User: A helical proline sits amid charged side chains at this site on a Pseudomonas MarR-family transcriptional regulator. How does my antibody Fv meet it?

Target: MEAFFFGYQAFTAKADEMLERRGLSRVHQRIVFFIGRYPDLSVKELLDRLGVSKQALNMPLRQLTEMGLVQGVASPTDKRKRLLCLTPDGTSLEESLRREQVKLLQKAFAQAGEAAVDGWMAVNRALGDSRQA

Starting Fv: VH: EVQLQESGPSLVKPSQTLSLTCSVTGDSSNNKFWSWIRKFPGNKLEYMGYIYNNEGTYYHPSLKSRISITRDTSKNQYYLQLNSVTTEDTATYYCASALLEVWGAGTTVTVSS VL: DIVLTQSPATLSVTPGDSVSLSCRASQSIDEELHWYQQKSHESPRLLIKYADDLESGIPSRFSGSGSGTDFTLSINSVETEDFGMYFCQQAWTSPYTFGGGTKLEIK

Co-folded model of the target and the binder:
């Protein structure tokens, strides 16, 4: 349990500092991650993937839009449906956050070795599957 | 393997509209941002703006009153219009991917009487 | 707008020399600075993203460093194909801006 807790703290530390300098938090990082990973999500689809209420999403999403990191466009097939994408500014932010976390993981993987990486992947896959059950 | 190619007139008279085309080949349907950049004599580069899926546009504030960026998805082409040009708009014009990772060959436009 | 100041404007070297090119931002941009090369009659070519990430296919003699306001592009043992213009570009916020360039030329 302690190893998981301290590993998570290390994994998020640099990204949290980067977000703080922009006035953002982890919820904003999750939003830009999913929009970047799955472009042209509707707001409903974003809510479903984040597992949060519309009330919990509204302010962070509006902040990202006002800062020019996220934009909404009308669906070409349903004009009442708004689809979300990252702007180039939002893409740069998401990429810069992710590259820092990848650098940390790559260093940890090199120290731990291939067998440990395989184990880490298996454990995390198992945890992800139990969340859907 | 995305490839970009600019085309349009090499000479435009002052007060006219500059119209350029960016043709994209090798594009996947997921490349949805295209930018325009220009390089003035003397090697000064200026980011002009971008378009996303015919709707989301960003324009440099100094150009906002004169610039339009549009898309024709059936031809996989992107267009730059710059109204009311002056000799100060003489430059080499490039189209590029959103994060400026891939650039076209560039087209030189001279604004002169 | 964020102003990027590149120095020197021109750098004359002999192949085999090692050089450093400077880019300074008018405000902190964290690591959101990119480096481009442009040779005569060619389009710009991305060399380095996010201050120090070497693009795929770029020779390892190129490297970048810096954060905040001060950034450096280093070329270890310049080759004849490296002569041309070098630009930095900030991606911190739109509108993106470029430095004035450094011309790397043969001595």

Reply: H:Phe33, H:Tyr50, H:Leu99 and L:Tyr96 gather around that proline, Pro88, while light-chain carboxylates pair with Arg21, Arg22, Arg99 and Lys103. H: and L: mark the heavy and light chains, each numbered sequentially; unprefixed residues are the target's. All structures and binding effects here are computed, not measured.

User: Characterise the effect of H:L99S with L:E32M.

Reply: Predicted binding is essentially unaltered, so the starting design remains the incumbent. Serine gives up leucine's packing against Pro88 and Thr91. Methionine trades an Arg22 salt bridge and a Ser96 hydrogen bond for packing against Ser92 and Ser96. Gains and losses may cancel.

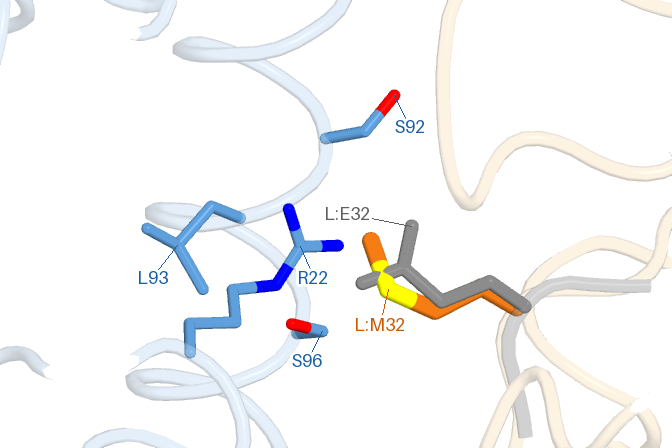
L:E32M beside Arg22, Ser92 and Ser96, with the old side chain gray, the new orange and the target blue. Throughout, dashed lines are the polar contacts of just the one model drawn; the discussion ignores those that don't recur across predictions.

User: Can I order L:E31I, L:Y50R and L:D53F without losing binding?

Reply: No, predicted binding drops sharply, and no reliable pose emerges. In the incumbent, L:Tyr50 lies along Glu95, Ser96 and Arg99, while L:Asp53 pairs with Arg99. Removing that acid and adding arginine plausibly repels Arg99.

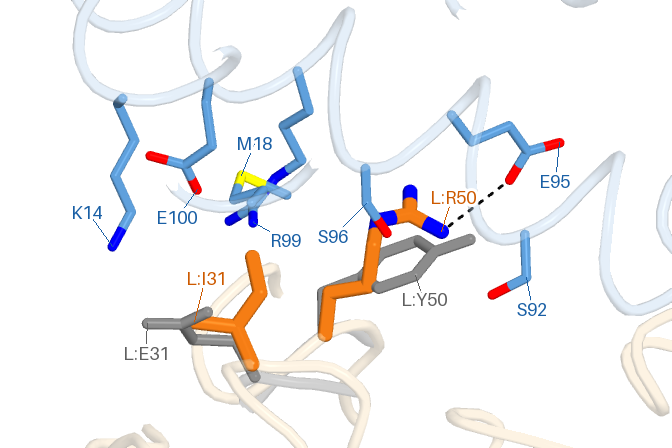
L:Y50R and L:E31I near Met18, Glu95, Ser96 and Arg99.

User: Report the expected outcome of L:D30K with L:Y50R.

Reply: Likely severely impaired relative to the incumbent. The variant's placement is uncertain, but lysine removes Arg21's acidic partner, and arginine again replaces the ring beside Arg99. Both may bring like charges together.

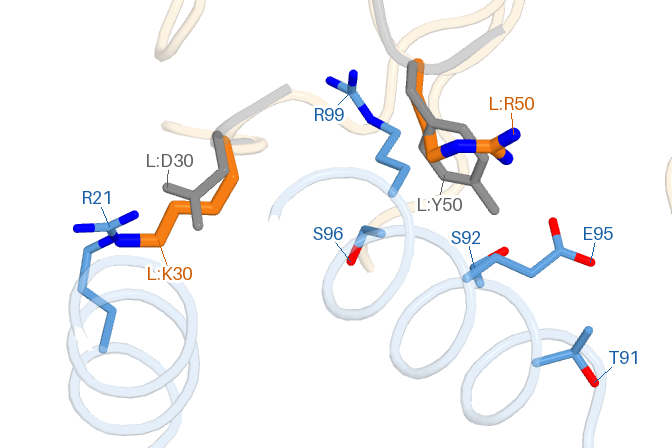
L:Y50R and L:D30K laid onto the incumbent's pose, near Arg21, Glu95 and Arg99.

User: Does the antibody attach better after H:F33V and L:Y50I?

Reply: No, it is predicted to attach far less well, with no convincing arrangement. H:Phe33 ordinarily covers Leu86, Thr87 and Pro88. Shorter, branched side chains probably cannot match either ring's reach, and isoleucine lacks tyrosine's hydroxyl for bonding to Glu95.

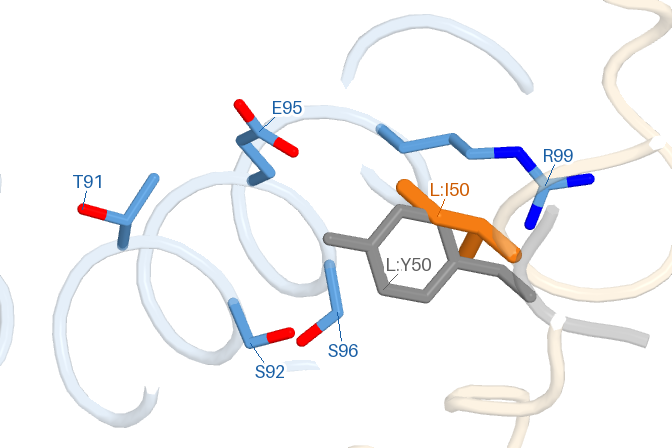
L:Y50I beside Ser92, Glu95, Ser96 and Arg99.

User: How do H:Y52M, H:N53D and L:D30R affect binding?

Reply: Modelled binding suffers greatly, leaving the pose unresolved. Methionine cannot reproduce tyrosine's hydrogen bond to Asp40. The other mutations would put an acid near Asp40 and a base near Arg21, suggesting repulsion at both places.

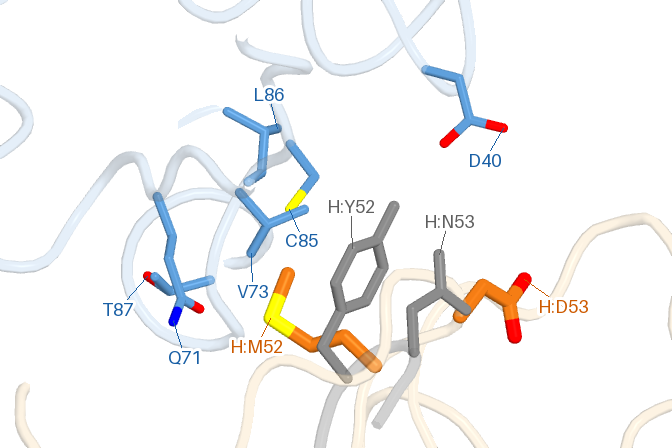
H:Y52M and H:N53D near Asp40, Val73 and Cys85.

User: Is binding safe if I order H:Y50L, H:E55I and H:A98W?

Reply: No, expect a steep drop. In the incumbent, H:Tyr50 and H:Ala98 touch Pro88, and H:Glu55 hydrogen-bonds to the Ala74 backbone. Tryptophan might crowd the proline, though there is no trustworthy pose to confirm it.

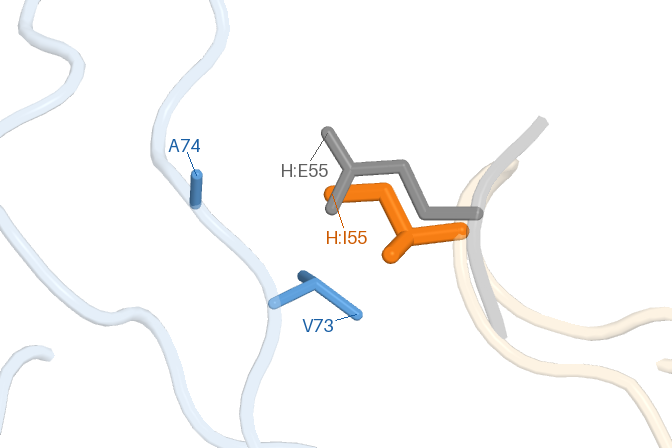
H:E55I overlaid on the incumbent's pose beside Val73 and Ala74.

User: What is the forecast for H:F33L, L:E32D and L:S94R?

Reply: Likely much weaker than the incumbent, with no settled placement. Leucine removes a ring from Pro88, aspartate shortens the reach toward Arg22, and arginine may be too bulky where serine hydrogen-bonds to Asp89.

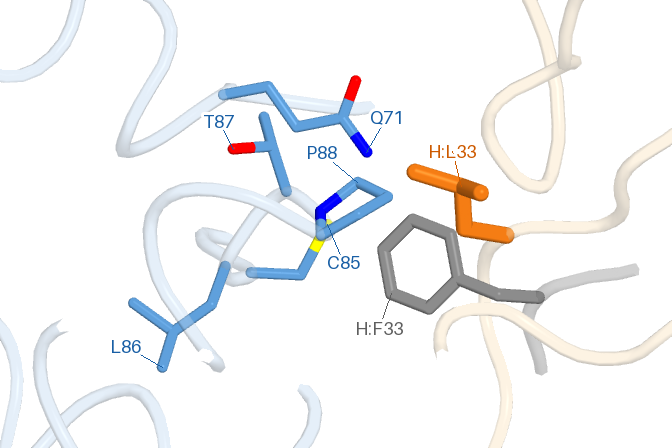
H:F33L against Leu86, Thr87 and Pro88.

User: Is attachment better with H:N54R, H:G56N and L:E31I?

Reply: Yes, predicted attachment improves, and this variant becomes the incumbent. All three positions previously had little target contact. H:Arg54 now forms a salt bridge with Asp40 and rests against Val73 and Pro76. H:Asn56 hydrogen-bonds to Gln71 and the Gly72 backbone, and L:Ile31 nestles against Met18, Ser96 and Glu100. Together these apparently outweigh H:Glu55 letting go of Val73 and Ala74.

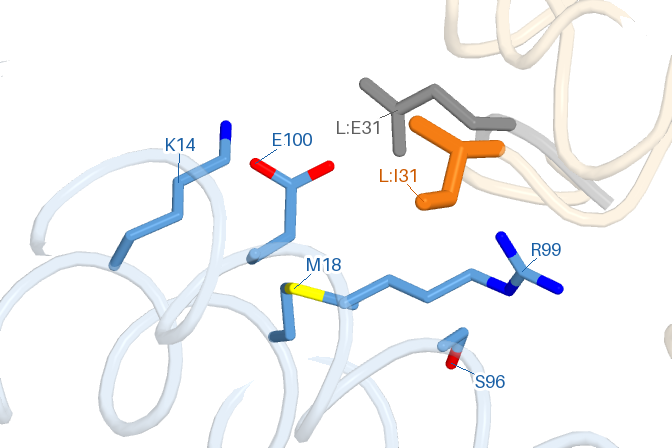
L:E31I among Met18, Ser96, Arg99 and Glu100.

User: Describe the effect of L:E32N, L:D53E and L:Y96W.

Reply: Computed binding improves, and all three mutations carry forward. L:Asn32 keeps glutamate's hydrogen bond to Ser92 but not to Ser96. L:Glu53 preserves the Arg99 salt bridge, and L:Trp96, like tyrosine, touches Pro88 and bonds to Asp89. Nearby, L:Ile31 reaches Arg99 and the L:Ala91 backbone bonds to Ser92, while L:Lys49 loses Glu95. These exchanges do not clearly explain the gain.

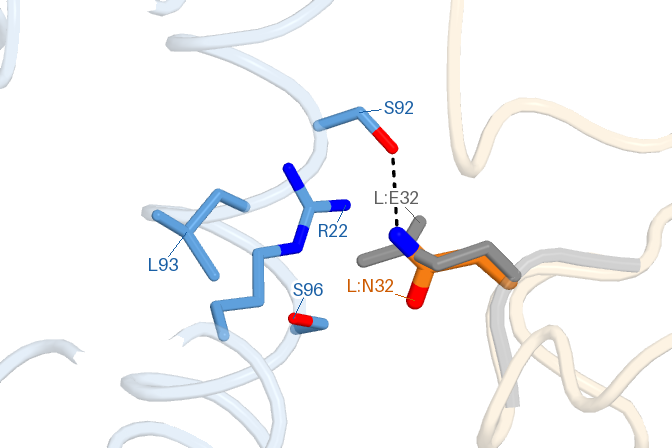
L:E32N near Arg22, Ser92 and Ser96.

User: Can I order H:Y50N, L:D30E and L:I31W and keep binding?

Reply: No, predicted binding falls a long way. H:Asn50 still touches Pro88 and L:Glu30 still pairs with Arg21, but L:Trp31 lies against Lys14 and Met18, abandoning Ser96, Arg99 and Glu100. The antibody shifts, and H:Tyr52 loses its Asp40 bond. Tryptophan's bulk may contribute.

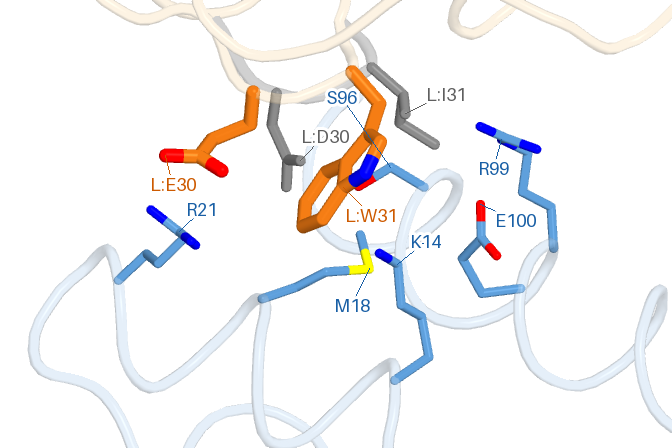
L:I31W and L:D30E near Lys14, Met18 and Arg21.

User: Report the expected result of H:S29E with H:N30S.

Reply: Likely comparable to the incumbent, which stays. Neither position engages the target consistently, before or after, which probably explains the indifference.

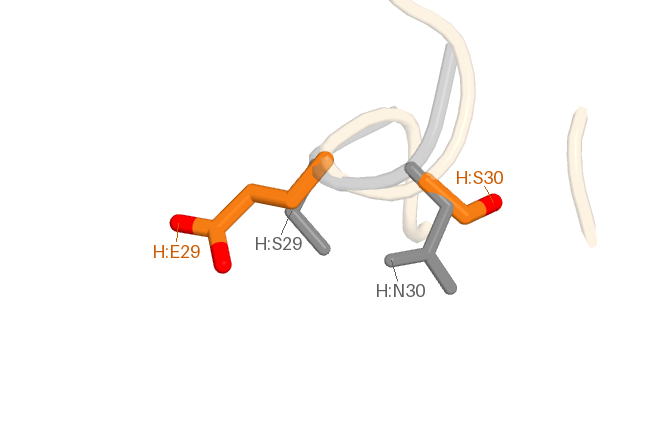
H:S29E and H:N30S, with no target residue close enough to draw.

User: Does it hold on better after H:F33L, H:Y52F and L:D52P?

Reply: No, its modelled hold is far weaker. Leucine keeps Pro88 but loses Leu86 and Thr87. H:Phe52 retains Cys85 but leaves Val73 and, lacking a hydroxyl, cannot bond to Asp40. Proline forfeits the salt bridges to Arg99 and Lys103. Any of these losses could matter.

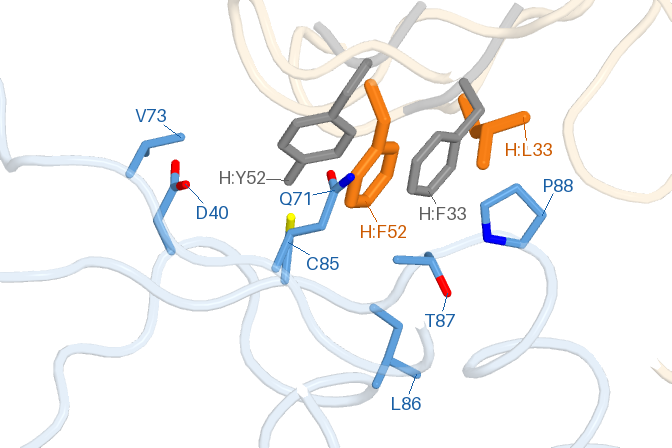
H:Y52F and H:F33L near Asp40, Cys85, Leu86 and Pro88.

User: Characterise L:A91L together with L:W92Y.

Reply: Predicted binding improves, making this variant the incumbent. Leucine keeps alanine's backbone hydrogen bond to Ser92 and adds packing there, while tyrosine preserves tryptophan's backbone bond and packing with Arg22. L:Asn32 gains bonds to Ser96 and the Ser92 backbone. A snugger fit along this helix may outweigh losses elsewhere, including H:Asn56's bond to Gly72.

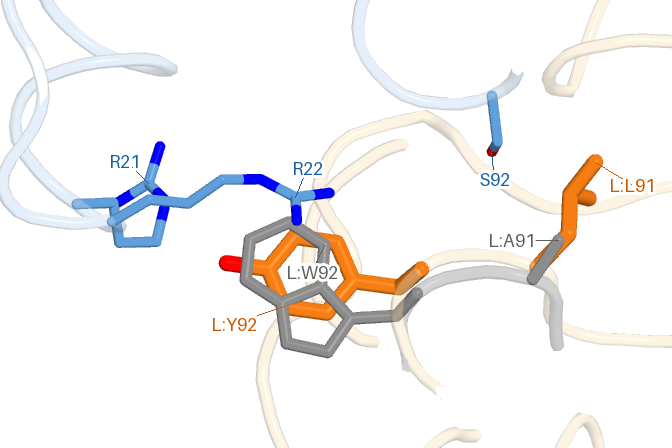
L:W92Y and L:A91L beside Arg21, Arg22 and Ser92.

User: Could I order H:F33M, L:D30G and L:S94W without sacrificing binding?

Reply: No, a large loss is expected, and the complex cannot be placed reliably. Glycine removes the side chain contacting Arg21 and Met18, methionine lacks the flat face covering Pro88, and tryptophan may not fit where serine meets Asp89.

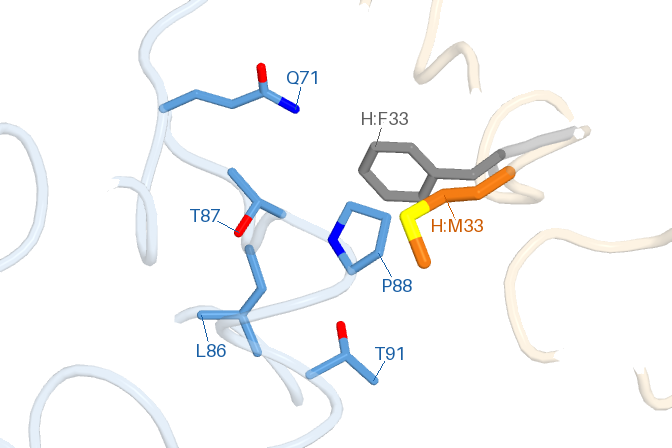
H:F33M superimposed on the incumbent's pose near Leu86, Thr87 and Pro88.

User: Which design comes out best overall?

Reply: The incumbent, predicted to bind far better than the start, with a confidently modelled interface. It carries H:N54R, H:G56N, L:E31I, L:E32N, L:D53E, L:A91L, L:W92Y and L:Y96W.

Final Fv: VH: EVQLQESGPSLVKPSQTLSLTCSVTGDSSNNKFWSWIRKFPGNKLEYMGYIYNRENTYYHPSLKSRISITRDTSKNQYYLQLNSVTTEDTATYYCASALLEVWGAGTTVTVSS VL: DIVLTQSPATLSVTPGDSVSLSCRASQSIDINLHWYQQKSHESPRLLIKYADELESGIPSRFSGSGSGTDFTLSINSVETEDFGMYFCQQLYTSPWTFGGGTKLEIK

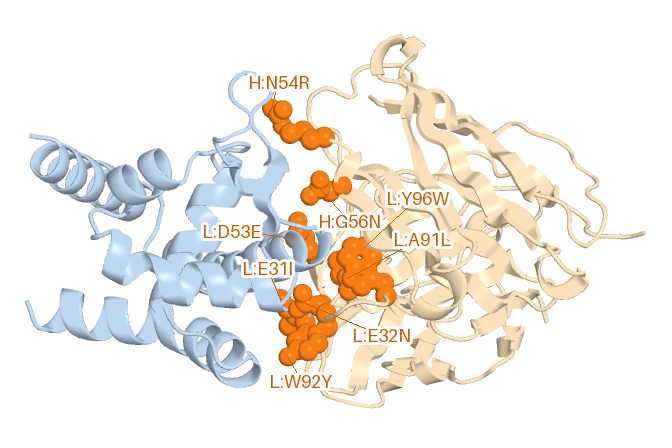
The final complex, target pale blue and antibody pale orange, with mutated side chains as orange spheres.

User: What does this target want from a binder?

Reply: Mutations come in groups here, so individual preferences are inferences. The predictions favor aromatics around Pro88 (H:Phe33, H:Tyr50, L:Trp96) and against Arg22 (L:Tyr92), plus hydrogen-bonding tyrosines facing Asp40 (H:Tyr52) and Glu95 (L:Tyr50).

They also favor complementary charges: L:Asp30 for Arg21, L:Asp52 and L:Glu53 for the Arg99 and Lys103 patch, and H:Arg54 for Asp40. Medium aliphatics, L:Ile31 and L:Leu91, suit the helix bearing Ser92 and Ser96, while small polar H:Asn56, L:Asn32 and L:Ser94 supply hydrogen bonds.

They argue against positive charges facing the target's arginines, stripping the rings from H:Phe33 or either chain's Tyr50, and bulky replacements for L:Ile31 or L:Ser94.